# Nanobody substitutions against MntR

The target was the transcriptional regulator MntR from Spirochaetaceae.

Target sequence: MTEYSESLEMYLETILDLSVDGDEVYSVDVAKKLKVSKPSVNRALGILKNDGMINHEHYGSISLTKQGLALAEDVRLRHDSIKAFLICSLNLDPALAEKDACRMEHILSPGTLEAIKDFVKSHTKEPT

Starting nanobody, numbered sequentially like the target: QVQLQESGGGLVQAGGSLRLSCAASGRTIGLLWSGWFRQAPGKEREFVAAVIWSDGSTYNADSVKGRFTISRDNAKNTVSLQMNSLKPEDTAVYYCAASRRGFLLGESYPYWGQGTQVTVSS

This is the structural model for those sequences.
């Protein structure tokens, strides 16, 4: 998987979140959701397009490519794994674990993330 | 928003095999987790197996480890459960479930199929 900066991963995740609602996604929607300026959004979208992570026609809607979707889903898996780790290893309140997982999901090394996933797999409660 | 349809259930002799399939339709973008649960008469629903759509990682309940294999086909939006070495104890209604988040967090799956009956005769 391509390793991106923290901010670019946030853009991909945001595009995925907006796409789940079923509406077409535009740069203004991304700017509103992330509370960032239009120039910042345009710069990030340009990088993601050039890297093959999104489809974006000038003035058109935004969609994820297969590669972009895979990375966005990986970010979500990191989040869920970290949250589960914090709850099962430290007995944190779910709201606190959610908050801290959001902060951690973009910055942990791949080795740490793999260890977290392994720990959760062997210690977490099966879903009901 | 998301609809799940199971198929492949039926009657089989002990020691035999069945393959269950679950087709997802509707607004499937962003589904992360799919899995199988089962419920035998008079018992609580129990987890059987799950797969992560993005990387194919799988989880199996101890009771079926080594006998059941879960897999996914992203192109067809399907999840399958290959059940080998079936025992009468595996008799149950099998349900497909899916979620965009929360499987590892102990949260329940928001999307469920209607179930398919598996009966294993001795």
């Amino acid at each position: 998987m391509t390793e991106y900066s923290e901010s670019l991963e946030m853009y991909l995740e945001t595009i995925l979140d907006l796409s789940v609602d079923g509406d077409e996604v535009y740069s203004v929607d991304v700017a509103k959701k992330l509370k960032v300026s239009k120039p910042s959004v345009n710069r990030a979208l340009g990088i993601l397009k050039n890297d093959g992570m999104i489809n974006h026609e000038h003035y058109g809607s935004i969609s994820l490519t297969k590669q972009g979707l895979a990375l966005a889903e990986d970010v979500r898996l990191r989040h869920d794994s970290i949250k589960a780790f914090l709850i099962c290893s430290l007995n944190l309140d779910p709201a606190l674990a959610e908050k801290d997982a959001c902060r951690m999901e973009h910055i942990l090394s791949p080795g740490t993330l793999e260890a977290i996933k392994d720990f959760v797999k062997s210690h977490t409660k099966e879903p009901t | 928003q998301v609809q799940l349809q199971e198929s492949g259930g039926g009657l089989v002799q002990a020691g035999g095999s069945l393959r269950l399939s679950c087709a997802a339709s509707g607004r499937t973008i962003g589904l992360l987790w799919s899995g199988w649960f089962r419920q035998a008469p008079g018992k609580e629903r129990e987890f059987v197996a799950a797969v992560i759509w993005s990387d194919g990682s799988t989880y199996n309940a101890d009771s079926v480890k080594g006998r059941f294999t879960i897999s996914r086909d992203n192109a067809k939006n399907t999840v399958s459960l290959q059940m080998n070495s079936l025992k009468p104890e595996d008799t149950a209604v099998y349900y497909c479930a899916a979620s965009r988040r929360g499987f590892l967090l102990g949260e329940s799956y928001p999307y469920w199929g209607q179930g398919t009956q598996v009966t294993v005769s001795s």

All structures and binding effects here were computed rather than measured, and they may be mistaken.

## Round 1: I29D/L104G/Y109D

With the starting nanobody as parent, I29D/L104G/Y109D underperformed badly in silico. The parent's Ile29 had rested against target Leu16, Ser19 and Val20, its Leu104 against Val120, and its Tyr109 against Pro127. The Leu104 backbone also hydrogen-bonded to target Thr124. The variant could not be placed reliably, perhaps because so much nonpolar surface disappeared at once.

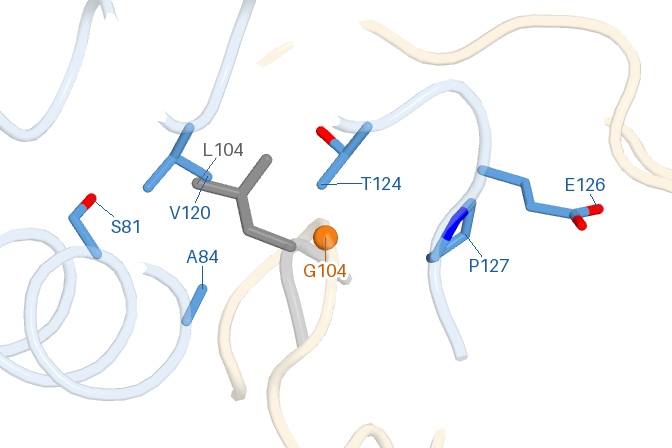
L104G near target Val120 and Thr124, with the old side chain in gray, the new in orange and target residues in blue. In every panel, a dashed line is a polar contact in that particular model; a bond that most other predictions lack is treated as absent in the text.

## Round 2: G30A/Y59D/R100K

G30A/Y59D/R100K also fell far short of the parent in silico, with no dependable binding mode. Binder Gly30 had only grazed target Leu16, Glu73 and Arg76, while Tyr59 lay against target Lys121 and Arg100 against target Val20. An aspartate might pair with lysine, but it cannot supply a tyrosine's broad packing surface. Any of the substitutions could have been responsible.

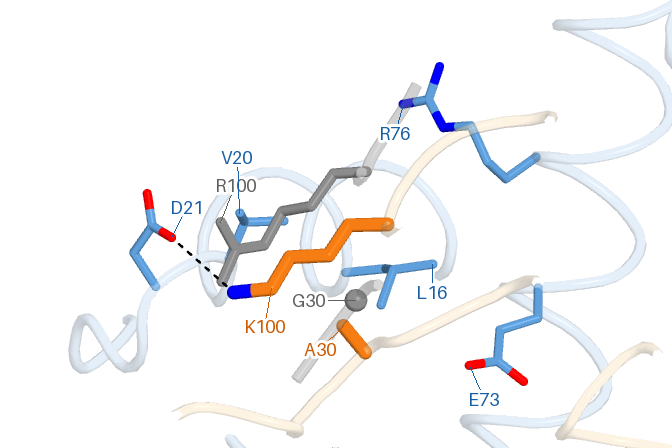
G30A and R100K beside target Leu16, Val20, Glu73 and Arg76.

## Round 3: R27Y/S54K/L105A

R27Y/S54K/L105A underperformed in silico. Binder Arg27 had touched target Val20 and Gly22, hydrogen-bonding to the Gly22 backbone, whereas Tyr27 met Asp21 and Gly22 without that bond. Lys54 reached the backbone of target Ala70, where serine had only brushed Glu73 and Leu77, and Ala105 gave up leucine's packing against target Lys83 and Ala84.

The nanobody shifted, gaining polar links to target Asp21 but pulling its Ile29 off Leu16, Ser19 and Val20. The lost packing may have outweighed the new bonds.

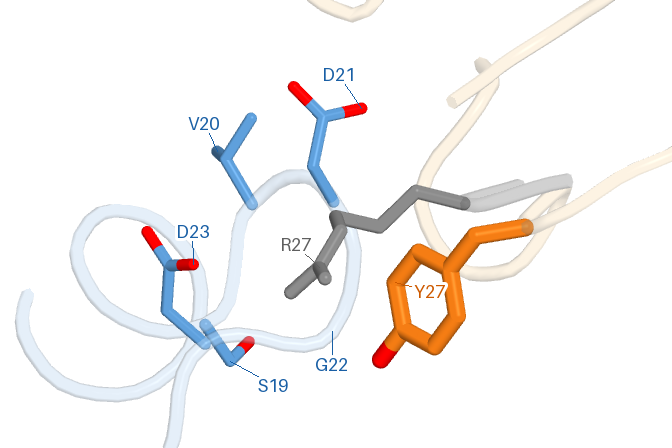
R27Y beside target Val20, Asp21 and Gly22.

## Round 4: R100F

On its own, R100F underperformed by a wide margin in silico. Binder Arg100, in CDR3, had leaned on target Val20. Phenylalanine would seem a reasonable partner for valine, yet no credible complex emerged. In this parent, arginine's flexibility or charge may have mattered in a way that the contact did not reveal.

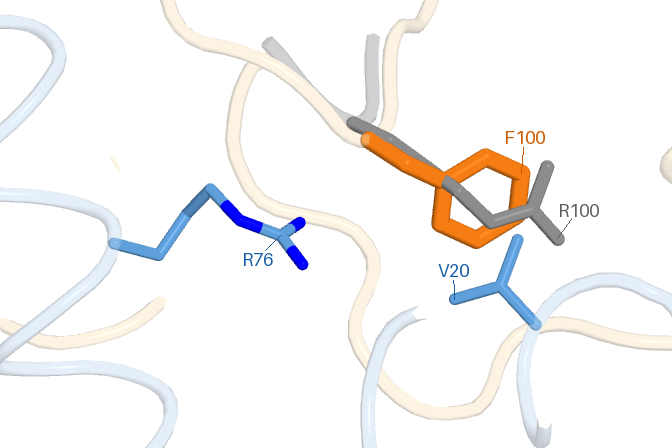
R100F with target Val20 and Arg76.

## Round 5: S34G

S34G outperformed the parent in silico and was carried forward. Neither serine nor glycine at this CDR1 position kept a steady contact with MntR, and binder Leu104 lost its packing against target Val120. The contacts therefore did not explain the gain, although glycine might have let the loop settle differently.

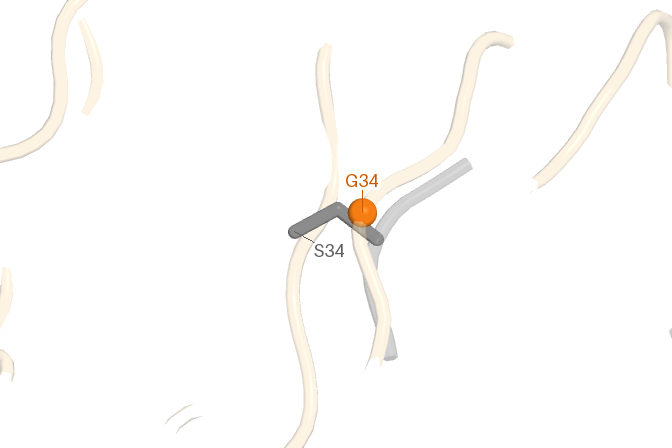
S34G, with no target residue near enough to be drawn.

## Round 6: G102F

Against the new parent, G102F underperformed in silico. Binder Gly102 had hydrogen-bonded through its backbone to target Asp80. Phenylalanine kept that bond and added packing against Asp80 and Val120, so extra contact did not make a better design. Perhaps this part of CDR3 needed glycine's small size or backbone freedom.

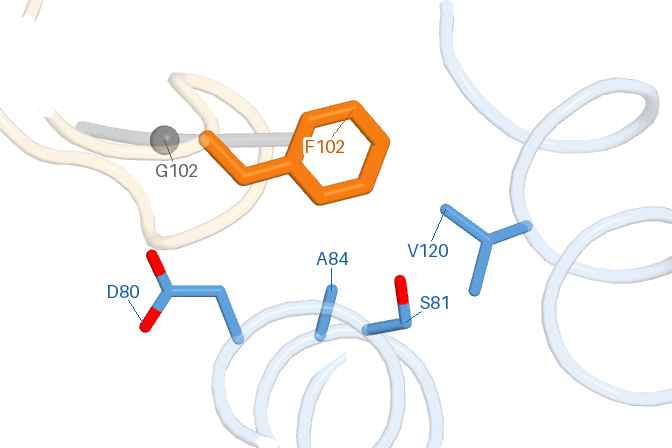
G102F among target Asp80, Ser81, Ala84 and Val120.

## Round 7: R27S/I29V/F103Y

R27S/I29V/F103Y greatly underperformed in silico, leaving the nanobody's placement uncertain. The parent's Arg27 had bonded to the backbones of target Ser19 and Gly22 and formed a salt bridge with Asp23. Its Ile29 covered target Leu16, Ser19 and Val20, and its Phe103 met Ser81, Lys117 and Val120. Shortening both CDR1 side chains plausibly loosened that loop's hold, though the new hydroxyl at 103 could also have contributed.

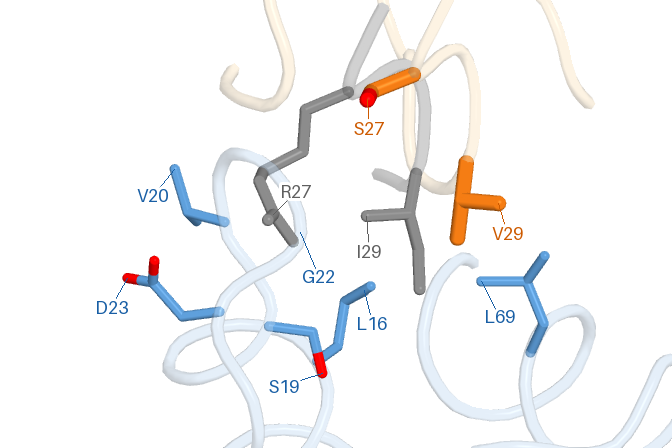
R27S and I29V near target Leu16, Ser19, Val20, Gly22 and Asp23.

## Round 8: I29L/I52V/S108D

I29L/I52V/S108D outperformed by a wide margin in silico and became the parent, retaining S34G. Binder Leu29 kept target Ser19 and Val20 while trading Leu16 for Leu69, and Val52 sat against target Leu77 as isoleucine had. Ser108 had lacked a steady partner, but Asp108 formed a salt bridge with target Lys83.

The nanobody also moved, bringing its Trp33 onto target Leu77 and its Phe47 onto Thr124, while its Arg27 exchanged packing on Val20 for a bond to that residue's backbone. The new charge pair was an attractive explanation, but no variant isolated it.

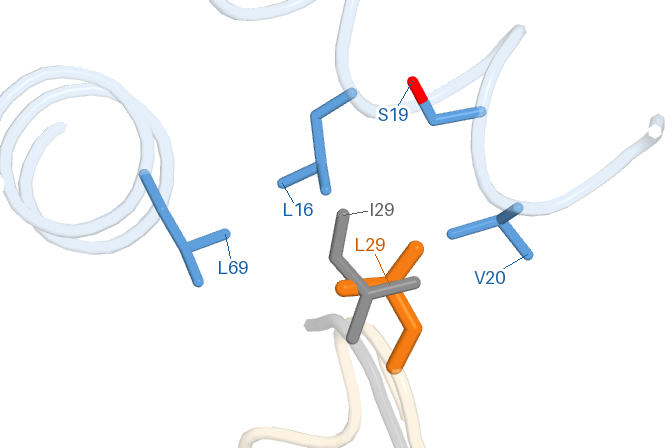
I29L among target Leu16, Ser19, Val20 and Leu69.

## Round 9: S54Q/S57T/Y59R

In CDR2, S54Q/S57T/Y59R heavily underperformed that parent in silico. Binder Gln54 made fuller contact with target Glu73 than serine had, and position 57 still only skimmed target Lys121. Tyr59 had lain across target Val120 and Lys121, whereas Arg59 bonded to the backbones of Thr124 and Lys125. Binder Arg101 also lost its salt bridge to target Glu98. Those losses may have cost more than the new contacts returned.

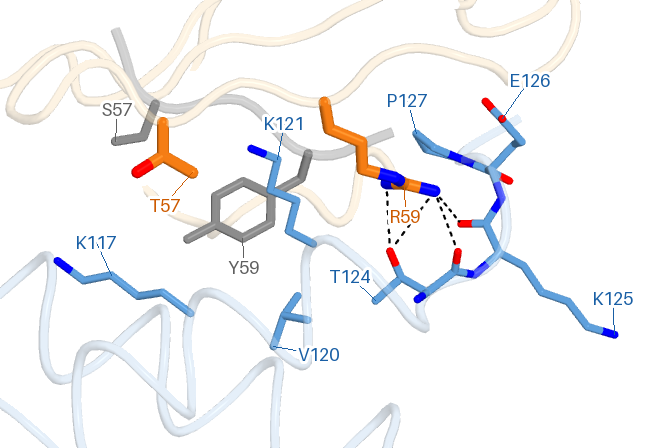
Y59R and S57T near target Val120, Lys121, Thr124 and Lys125.

## Round 10: R101D

The charge reversal R101D underperformed severely in silico and yielded no trustworthy pose. Although close to the like-charged target Arg76, binder Arg101 had packed against and hydrogen-bonded to His79, and had formed a salt bridge with Glu98. Aspartate was probably too short for those contacts and would be expected to repel Glu98.

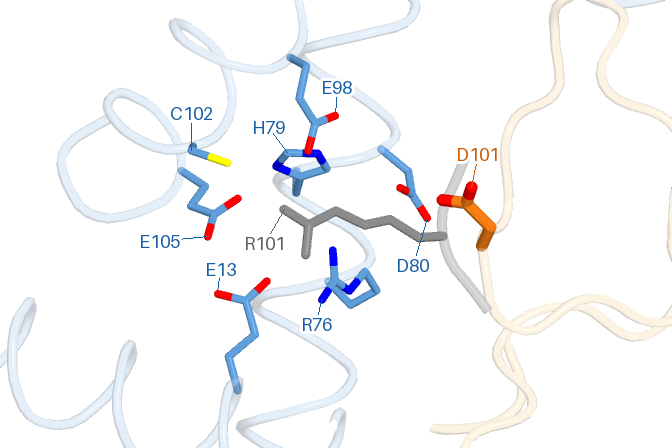
R101D with target Arg76, His79, Asp80 and Glu98.

## Round 11: R27V/V52I/R100F

The parent outperformed R27V/V52I/R100F in silico. Binder Val27 lost arginine's hydrogen bonds to the backbones of target Ser19 and Val20, a plausible cost, while Ile52 stayed on target Leu77. Phe100 kept the contact with target Val20 and added a backbone bond to Arg76, so this background accommodated a residue that had left no credible complex in round 4. New bonds from binder Asp62 to target Thr124 were not enough to compensate.

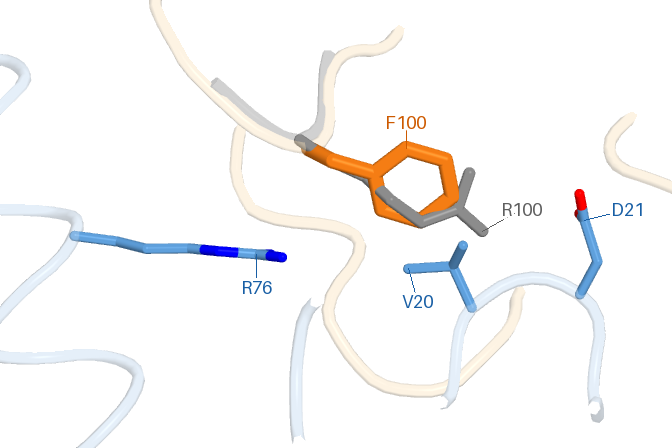
R100F beside target Val20, Asp21 and Arg76.

## Round 12: T58S

T58S roughly matched the parent in silico and was not retained. Both threonine and serine at binder position 58 hydrogen-bonded to target Lys121 through their backbone, which probably explained why removing a methyl group mattered little.

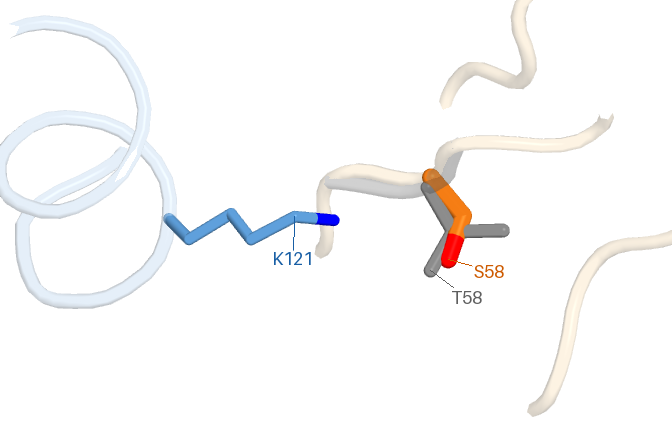
T58S next to target Lys121.

## Round 13: L32E

With L32E, the design underperformed sharply in silico. Binder Leu32 had nestled against target Glu73, Arg76 and Leu77. Glutamate kept only the Leu77 packing and put a negative charge near Glu73. Repulsion and lost nonpolar contact were the likely costs, and nearby Arg76 provided no salt bridge in return.

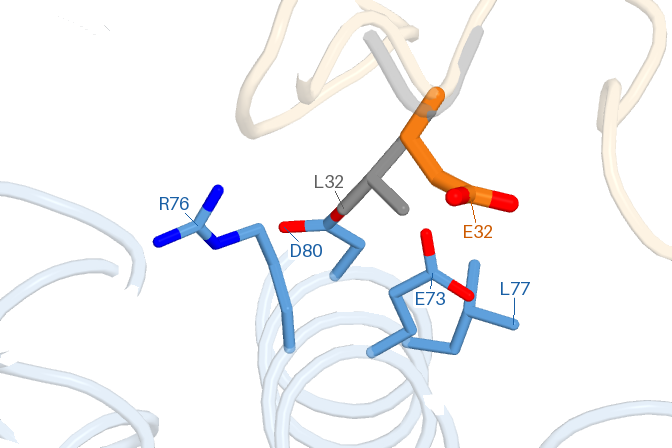
L32E among target Glu73, Arg76, Leu77 and Asp80.

## Round 14: R27S/S54L/G102K

R27S/S54L/G102K fared far worse than the parent in silico, and its position on MntR was unresolved. Binder Arg27 had bonded to the backbones of target Ser19 and Val20, Ser54 had lightly touched target Glu73 and Leu77, and Gly102 had bonded to target Asp80. Lost reach at 27 and added bulk at 102 both echoed earlier setbacks, but their effects could not be separated.

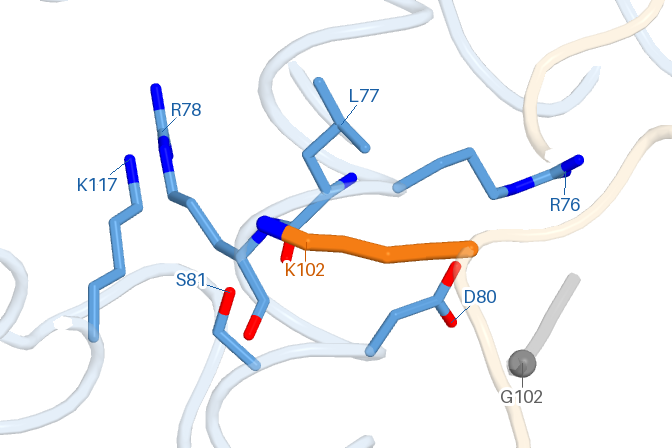
G102K laid onto the parent's pose, near target Arg76, Leu77, Asp80 and Lys117.

## Round 15: L29I/S57D/R101K

L29I/S57D/R101K performed about level with the parent in silico, so the parent stayed. Binder Ile29 only grazed target Ser19 and Val20, where leucine had packed, and no longer met Leu69. Asp57 replaced a faint contact with salt bridges to target Lys117 and Lys121. Lys101 preserved the bridge to target Glu98 and the packing against His79, but not the hydrogen bond. Gains and losses may have cancelled.

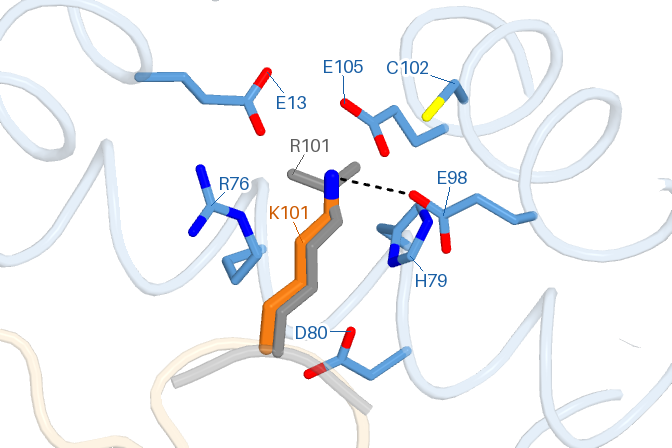
R101K near target Arg76, His79 and Glu98.

## Round 16: G30N/T58Q/L104R

G30N/T58Q/L104R underperformed by a large margin in silico. Binder Asn30 pressed closer to target Leu16 than glycine had, but Gln58 lost the backbone bond to target Lys121. Leu104 had contacted target Ile87, Lys125 and Glu126, while Arg104 lay against Ala84, Cys88 and Thr124 and bonded to the Lys125 backbone.

Elsewhere, binder Leu29 left target Ser19 and Leu69, and binder Glu46 approached the like-charged target Glu126. A charge at 104 may have suited its largely nonpolar surroundings poorly, but the changes were too widespread to blame one substitution.

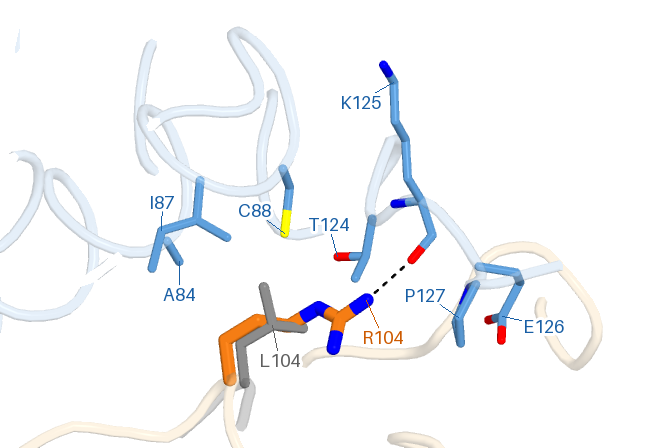
L104R among target Ala84, Ile87, Cys88, Thr124 and Lys125.

## The resulting design and what MntR favored

The best design came from round 8. It carried I29L/S34G/I52V/S108D and far outperformed the starting nanobody in silico, with a confidently modelled interface.

Final sequence: QVQLQESGGGLVQAGGSLRLSCAASGRTLGLLWGGWFRQAPGKEREFVAAVVWSDGSTYNADSVKGRFTISRDNAKNTVSLQMNSLKPEDTAVYYCAASRRGFLLGEDYPYWGQGTQVTVSS

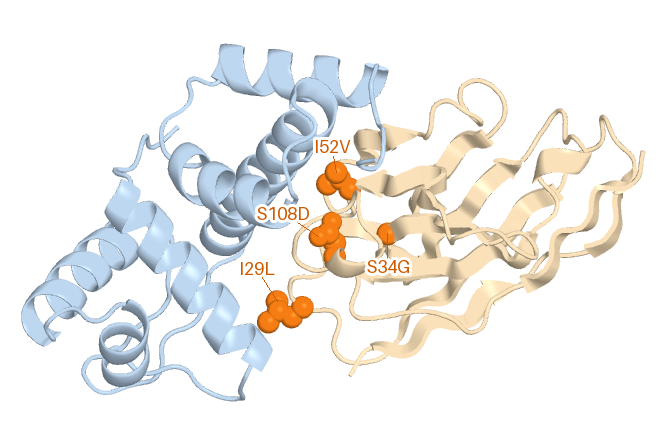
The whole final complex, with MntR in pale blue, the nanobody in pale orange and side chains that differ from the start as orange spheres.

The predictions favored nonpolar packing across all three loops. Binder Leu29 covered target Ser19, Val20 and Leu69, while Leu32, Trp33 and Val52 gathered around target Leu77. The binder's aromatic Tyr59 lay on target Val120 and Lys121, and its Phe103, Leu104 and Leu105 met Ala84, Ile87 and Pro94, respectively. Framework Phe47 added contact with target Thr124 and Glu126.

Around that packing, the predictions favored well-placed polar groups on the binder: arginine at 27 to reach the target backbone at Ser19 and Val20, a positive side chain at 101 for Glu98, and probably an acid at 108 for Lys83. Glycine was preferred to serine at 34, and to phenylalanine at 102, whose backbone joined Trp33 in bonding to target Asp80. Threonine or serine served at 58, and arginine remained the safest choice at 100.

The clearest things to avoid for predicted binding were acids at binder positions 32 and 101 and bulk at 102. Replacing Arg27, Tyr59, Leu104 or Leu105 also accompanied poorer predictions, though only in combination with other substitutions.